Designing a minibinder for a DUF6950 family protein from Proteus

How can a small helical protein grip a surface that mixes aromatic and aliphatic side chains with charged groups and exposed backbone? Covering nonpolar patches releases water, but burying a polar group is costly unless it finds a partner. The surface here belongs to a DUF6950 family protein from Proteus, and the binder has 70 residues. Every structure and binding effect below is computed rather than measured.

Target sequence: MSRPFSWGEFDCCIFASECIYAQCGFSPIKLYLNHYKTKAEAFNLIKSKFGSLEKAVSHYFKSIEIERVQRGDLVLFKGEDGDSLAVVWAGHYWGVTLQGVKPVQINPIKAWRVE

Starting binder: MNKKLDKIFFKLILEIFAEEGVSEEDAREFYKRLVEKKEEYYKRNGYVKKSDYGDLLAELKDFLEEKKAA

In silico complex, binder last:
Amino acid sequence: MSRPFSWGEFDCCIFASECIYAQCGFSPIKLYLNHYKTKAEAFNLIKSKFGSLEKAVSHYFKSIEIERVQRGDLVLFKGEDGDSLAVVWAGHYWGVTLQGVKPVQINPIKAWRVE
Amino acid sequence: MNKKLDKIFFKLILEIFAEEGVSEEDAREFYKRLVEKKEEYYKRNGYVKKSDYGDLLAELKDFLEEKKAA
């Protein structure tokens, strides 16, 4: 059974964190996972700690050209609720939707190498 | 190849296809084709094309029709 979207329980940052952990053996996002339960809290936490989601990810990972993404890399895009993350795998961008993690059609704004 | 990351997506593929009524056996076979096909494409082209859930489902549909014809 897929995990449906729920802020603080399963969201784009939590999914990204799982994929980062699988690749790196740690995840900087994990430090914040129990500190929010709503959309507003999540965005406020990101704003207070880093200023933006883009800056938060750039703090830990090296930016790369979008066309140079590889399996496991992160991309940023504008979702309906604001900035969001997706993970690159098997020719798709994978994002968290209301129906769980799915390949999504998005326009990436920025990308990072995860290694 | 990062096996831990691939395990996450393997489980994800199985869950997605179970929701679509696809057997675990067919989902496993499709996963293998998806990984092999995309890795070969990646080697030749070096980047990810834009695609979405509809494109993934179309690939699944084609795969299932191929199995029925065999």
């Amino acid at each position: 059974m897929s995990r449906p979207f729920s802020w603080g329980e399963f969201d784009c940052c939590i999914f990204a964190s799982e994929c980062i952990y699988a690749q790196c053996g740690f995840s900087p996002i994990k430090l914040y996972l129990n500190h929010y339960k709503t959309k507003a809290e999540a965005f406020n936490l990101i704003k207070s700690k880093f200023g933006s989601l883009e800056k938060a990810v750039s703090h830990y990972f090296k930016s790369i050209e979008i066309e140079r993404v590889q399996r496991g890399d992160l991309v940023l895009f504008k979702g309906e609720d604001g900035d969001s993350l997706a993970v690159v795998w098997a020719g798709h961008y994978w994002g968290v939707t209301l129906q769980g993690v799915k390949p999504v059609q998005i326009n990436p704004i920025k990308a990072w190498r995860v290694e | 190849m990062n096996k831990k990351l691939d395990k996450i997506f393997f489980k994800l593929i199985l869950e997605i296809f179970a929701e679509e009524g696809v057997s675990e056996e067919d989902a496993r076979e499709f996963y293998k084709r998806l990984v092999e096909k995309k890795e070969e494409y990646y080697k030749r082209n070096g980047y990810v094309k834009k695609s979405d859930y509809g494109d993934l489902l179309a690939e699944l549909k084609d795969f299932l029709e191929e199995k029925k014809a065999a």

At the start, the binder's first helix lies across target F15, C19, W89 and W94, and its second runs past target R71 and A90. A loop and the third helix reach target H92 and P103. Mutations always refer to the binder, and each step is compared with the running best, initially this design.

Step 1. Problem: Are M1S and K50M together a help, a hindrance, or neither for binding? Solution: A predicted help. At the binder's tip, M1 only grazes target R71, whereas S1 makes backbone hydrogen bonds with target A22 and Q23. In the loop, K50 gives up a hydrogen bond to target N107, and M50 settles against target V88, G91, H92 and Y93. Methionine plausibly suits this partly aromatic patch, though either mutation could supply the gain. Both are carried forward.

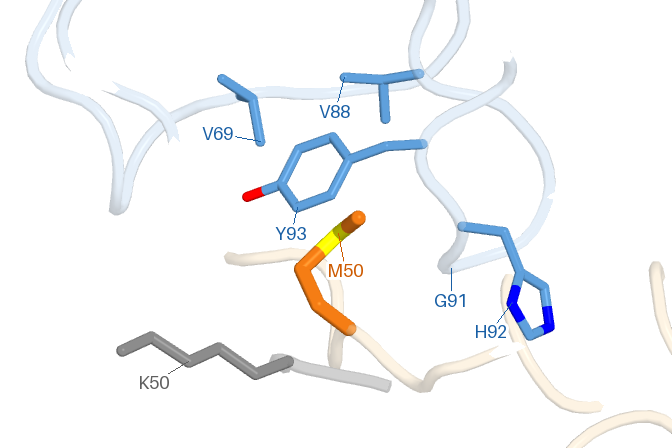
K50M beside target V88, G91, H92 and Y93, with the old side chain gray, the new one orange and target residues blue. These views use one predicted model apiece and draw its polar contacts as dashes; only those that persist from model to model count as bonds in the text.

Step 2. Problem: Does the L5E, E39P variant bind more tightly than the running best? Solution: No; predicted binding is far weaker, and the binder cannot be placed reliably. In the running best, L5 covers target C19, Q23 and W89, while E39 forms a salt bridge with target R71. Glutamate may bury a charge in the first helix's contact surface, and proline may disrupt the second helix. Neither is kept.

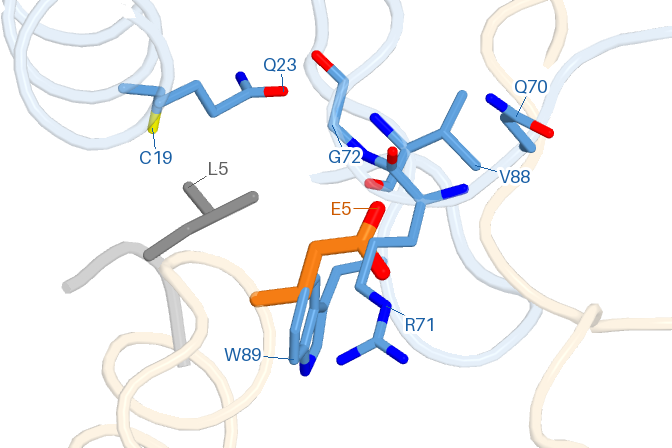
L5E laid onto the earlier pose, near target C19, Q23, R71 and W89.

Step 3. Problem: What are G46Q and L56R likely to do to binding? Solution: Likely diminish it. Loop residue G46 brushes target R68, but Q46 finds no lasting partner. In the third helix, R56 meets target H92 as leucine does, while binder I16, L34 and K38 lose contacts. A charge at 56 or lost glycine flexibility could be responsible. Both are dropped.

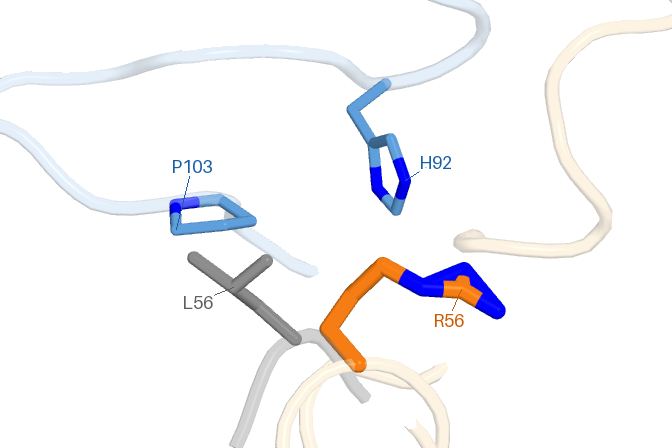
L56R beside target H92 and P103.

Step 4. Problem: In the model, do E39M and Y47M tighten or loosen the complex? Solution: Neither; the modelled complex is about as stable. M39 forfeits the salt bridge to target R71, and loop residue 47 skims target E67 before and after. The bridge seems dispensable, perhaps because water competes for exposed charges. The running best stands.

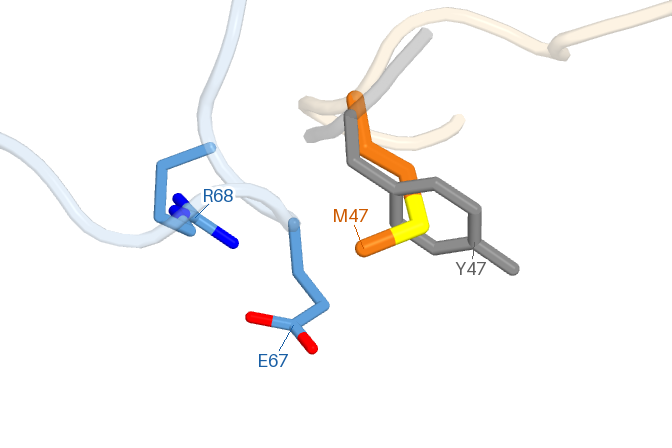
Y47M near target E67 and R68.

Step 5. Problem: Does I8K leave binding intact? Solution: Yes, predicted binding is essentially untouched. In the first helix, I8 lightly touches target F15, E18 and A22. K8 lies against target F15, E18 and C19 and forms a salt bridge with that glutamate, but also approaches the positive target R3. Attraction and repulsion may cancel, and I8 stays.

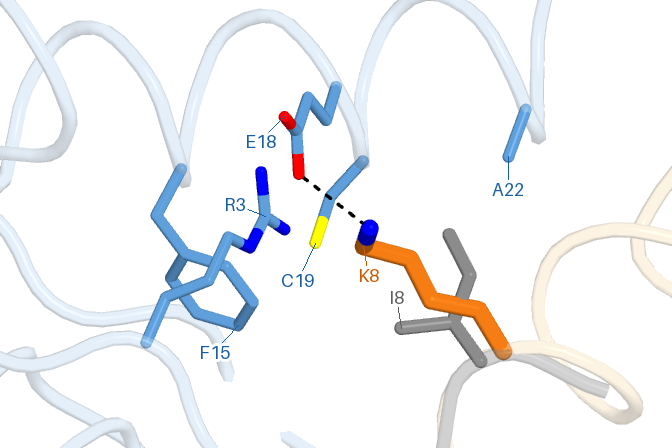
I8K among target R3, F15, E18, C19 and A22.

Step 6. Problem: What is your verdict on Y47F: help, hindrance, or neither? Solution: Neither, really, by prediction. Both rings make only glancing contact with target E67, so the tyrosine hydroxyl appears to add little. The mutation is not adopted.

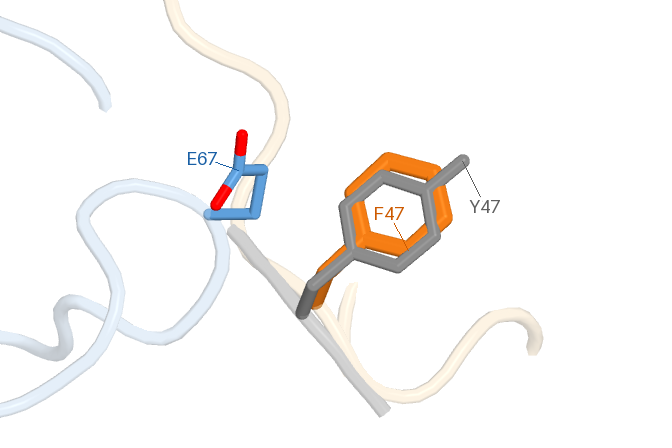
Y47F near target E67.

Step 7. Problem: With L12I and L56F, does the binder hold the target more tightly than the running best does? Solution: Yes, it is predicted to bind more tightly. I12 keeps leucine's contacts with target F15, W94 and V101. L56 reaches only target H92, whereas F56 also meets target W94 and P103. A broad ring among these cyclic side chains is the likelier source of the gain, although it is not tested alone. Both join the running best.

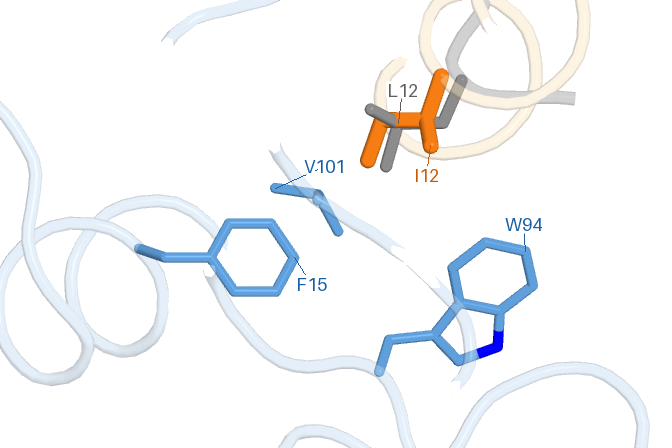
L12I against target F15, W94 and V101.

Step 8. Problem: What effect are K4Y and N45A likely to have? Solution: Likely none. Y4 rests on target A22 just as lysine does, and position 45, in the second helix, has no stable target contact either way. The binder shifts, with I8 gaining target E18 and C19 while F9, I16 and K38 lose contacts, apparently an even trade. Neither mutation is kept.

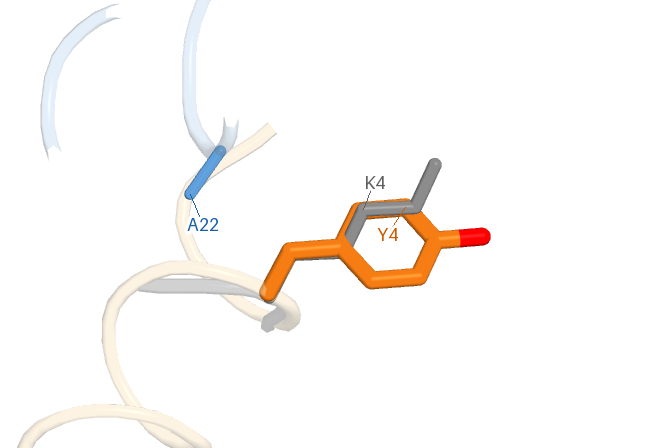
K4Y beside target A22.

Step 9. Problem: Do E19S and S51D tighten or loosen the modelled complex? Solution: Neither; its computed stability hardly changes. S19, in the first helix, loses the salt bridge to target K102. Loop residue D51 retains the backbone hydrogen bond to target G91 and adds one with target H92. The changes may offset each other, or both may matter little. The running best is retained.

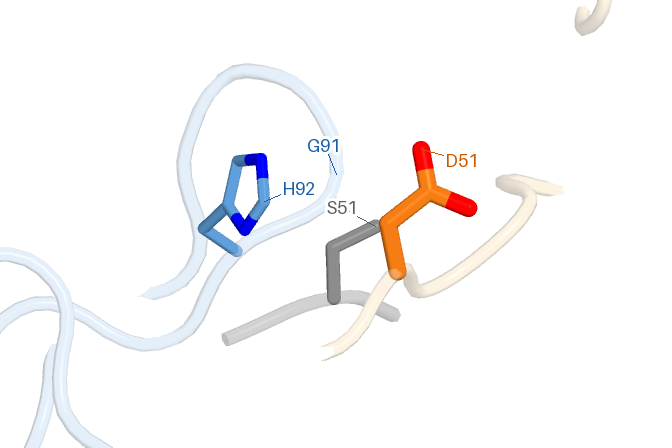
S51D beside target G91 and H92.

Step 10. Problem: Does binding survive F9M and D55L intact? Solution: No, the pair is predicted to impair it. From the first helix, F9 fits among target F15, C19, V87, W89 and W94, but M9 reaches only the tryptophans. Position 55 stays clear of the target before and after. Poorer filling of the hydrophobic pocket is the likelier cause, and both are discarded.

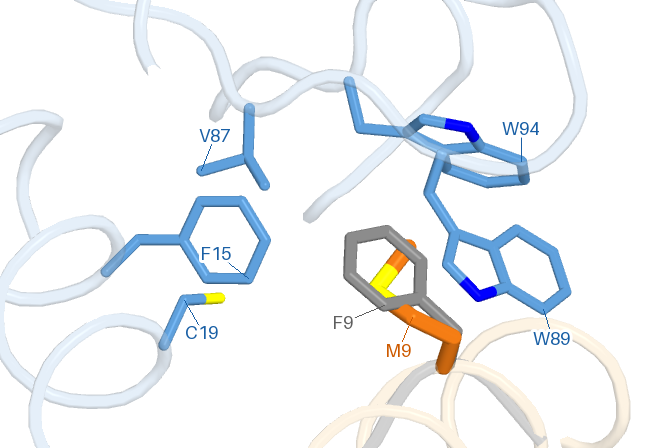
F9M among target F15, C19, V87, W89 and W94.

Step 11. Problem: Would you call F9K with E39R a help, a hindrance, or neither? Solution: A large predicted hindrance, leaving no trustworthy pose. Lysine would bring a charge into the nonpolar pocket that F9 fills, and arginine would face target R71 with a like charge in place of a salt bridge. Either could be damaging, and neither is kept.

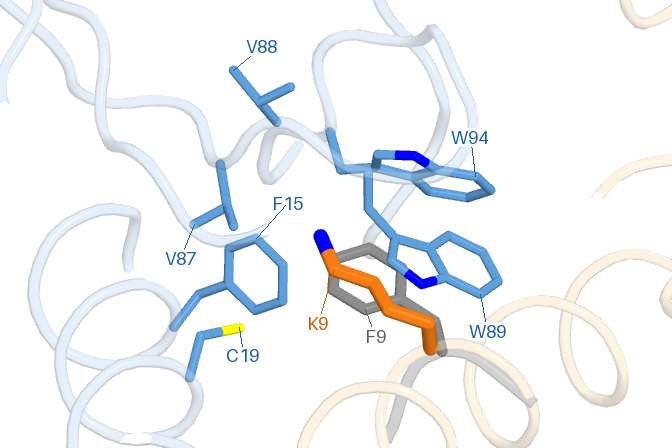
F9K with target F15, C19, V87, W89 and W94.

Step 12. Problem: Does the S1M, E39D variant bind more tightly than the running best? Solution: No; computed binding is weaker. S1 only just reaches target A22 and Q23 in this model, while M1 leans on that glutamine. D39 preserves the salt bridge to target R71. These contacts do not explain the loss, though aspartate generally supports helices less well than glutamate. S1 and E39 stay.

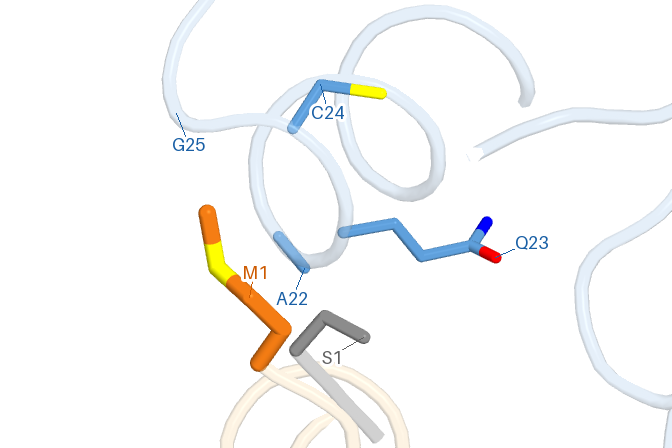
S1M near target A22 and Q23.

Step 13. Problem: What is K11R likely to do to binding? Solution: Likely nothing. Neither side chain engages the target steadily from this first-helix position, and the charge is conserved. Binder S1 regains its backbone hydrogen bonds to target A22 and Q23 with no evident benefit. K11 stays.

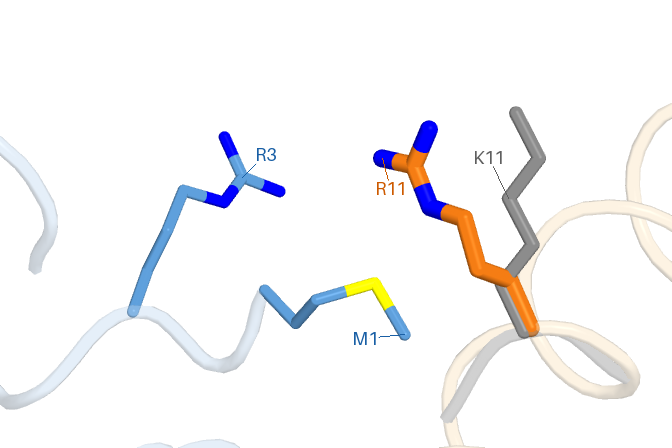
K11R near target M1 and R3.

Step 14. Problem: In the model, do E15Y and D52Q tighten or loosen the complex? Solution: They loosen it greatly. Y15, in the first helix, touches target M1 and S2 as glutamate does. Loop residue D52 has a backbone hydrogen bond with target H92 and contacts target Q105, while Q52 merely grazes the histidine. A disturbed loop or the removal of two negative charges may contribute, but the contacts hardly account for so large a drop. Both are rejected.

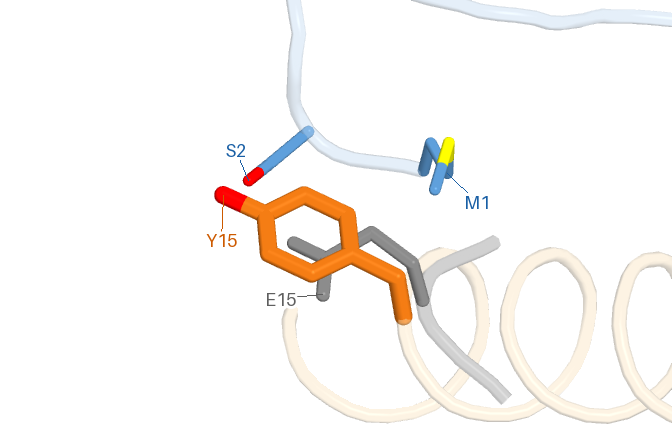
E15Y beside target M1 and S2.

Step 15. Problem: Does Y47A leave binding intact? Solution: No, it impairs predicted binding. Y47 only brushes target E67 and R68, and alanine loses even that. Since methionine and phenylalanine are tolerated here, bulk may matter, perhaps to support the binder's own loop. Y47 stays.

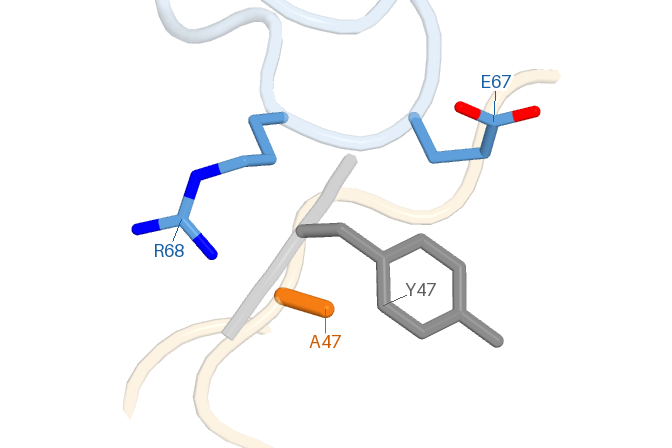
Y47A near target E67 and R68.

Step 16. Problem: Is Y53P a help, a hindrance, or neither? Solution: A help, according to the prediction. At the start of the third helix, Y53 touches target P103, whereas P53 lies along target P103, V104 and Q105. Proline is well tolerated in a helix's first turn and may stiffen this one. Binder I8 gains target E18 and C19, and the design improves even though D6 loses its polar links to target R71 and W89 and F9 loses target C19. Y53P is carried forward.

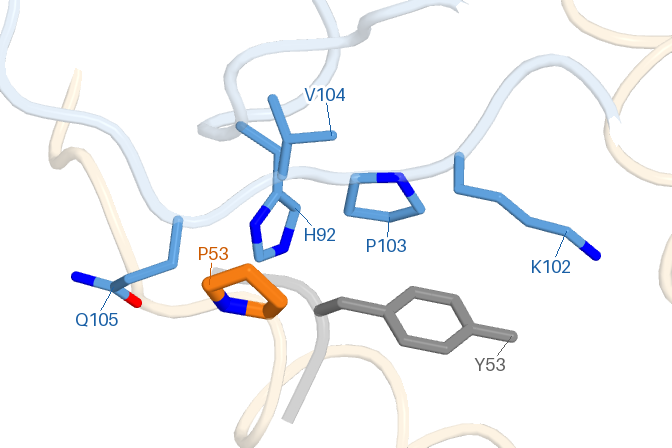
Y53P beside target P103, V104 and Q105.

Step 17. Problem: Do F9V and E39A give tighter binding than the running best? Solution: No; modelled binding is much weaker. V9 keeps target W89 and W94 but falls short of target F15 and V87, and A39 loses the bridge to target R71. Because that bridge goes without penalty in step 4, an underfilled pocket is the stronger suspect. Neither is adopted.

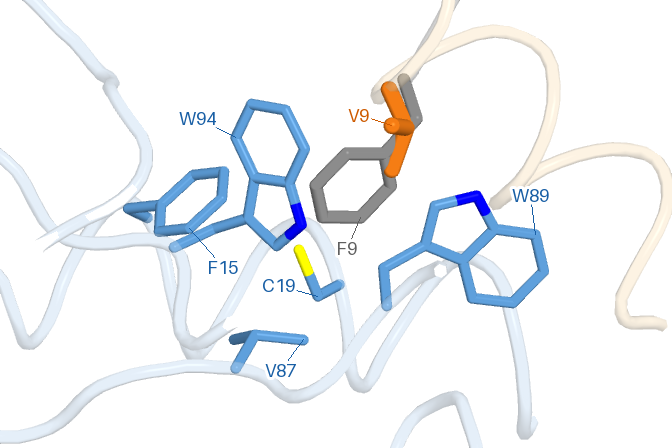
F9V among target F15, C19, V87, W89 and W94.

Step 18. Problem: What are K4D and M50I likely to do to binding? Solution: Likely very little. D4 still rests against target A22. I50 retains target Y93 but loses target V88, G91 and H92, suggesting that methionine's full reach is not essential. The running best is unchanged.

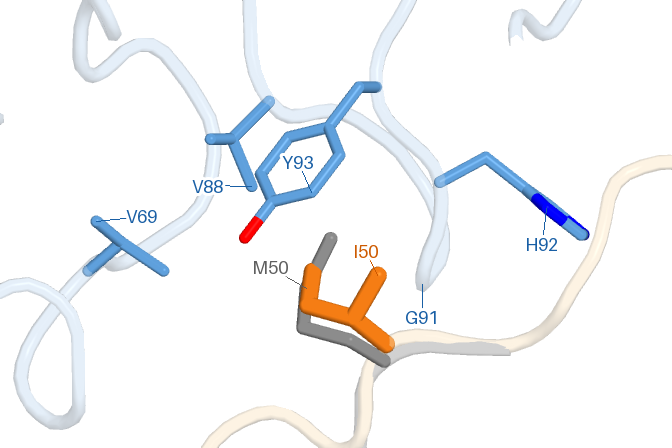
M50I near target V88, G91, H92 and Y93.

The best design overall comes from step 16 and carries M1S, L12I, K50M, Y53P and L56F. It is predicted to bind far better than the starting design, with a confidently modelled interface.

Final binder: SNKKLDKIFFKIILEIFAEEGVSEEDAREFYKRLVEKKEEYYKRNGYVKMSDPGDFLAELKDFLEEKKAA

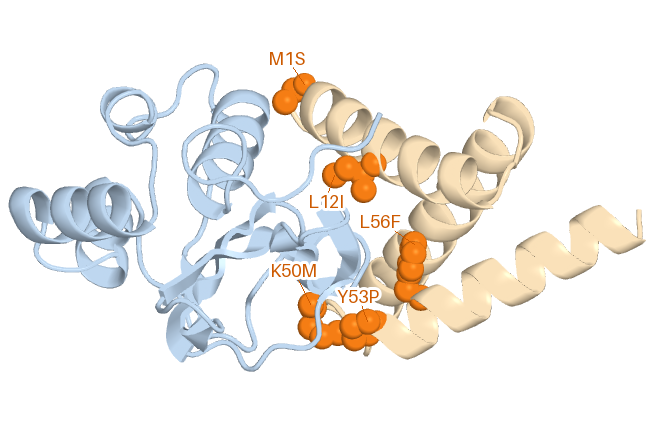
The final complex, with the target pale blue, the binder pale orange and side chains that differ from the start as orange spheres.

What does this target want from a binder? The predictions favor a nonpolar face on the first helix, with phenylalanine at binder position 9 filling the pocket of target F15, V87, W89 and W94, flanked by aliphatic residues at 5 and 12. Farther along, they favor a hydrophobic residue at 50 against target Y93, proline at 53 along target P103 to Q105, and an aromatic ring at 56 against target H92, W94 and P103. Serine at 1 and a bulky residue at 47 are worth retaining, as are binder E15 and D52, whose joint replacement is costly.

Salt bridges to target E18, R71 and K102 appear to offer little on their own. The predictions argue against shrinking position 9 or 47, placing charge at 5, 9 or 56, and putting proline, arginine or aspartate at 39. Apart from Y53P and the single mutations at 8, 11 and 47, these lessons come from paired changes, so each position's share remains an inference.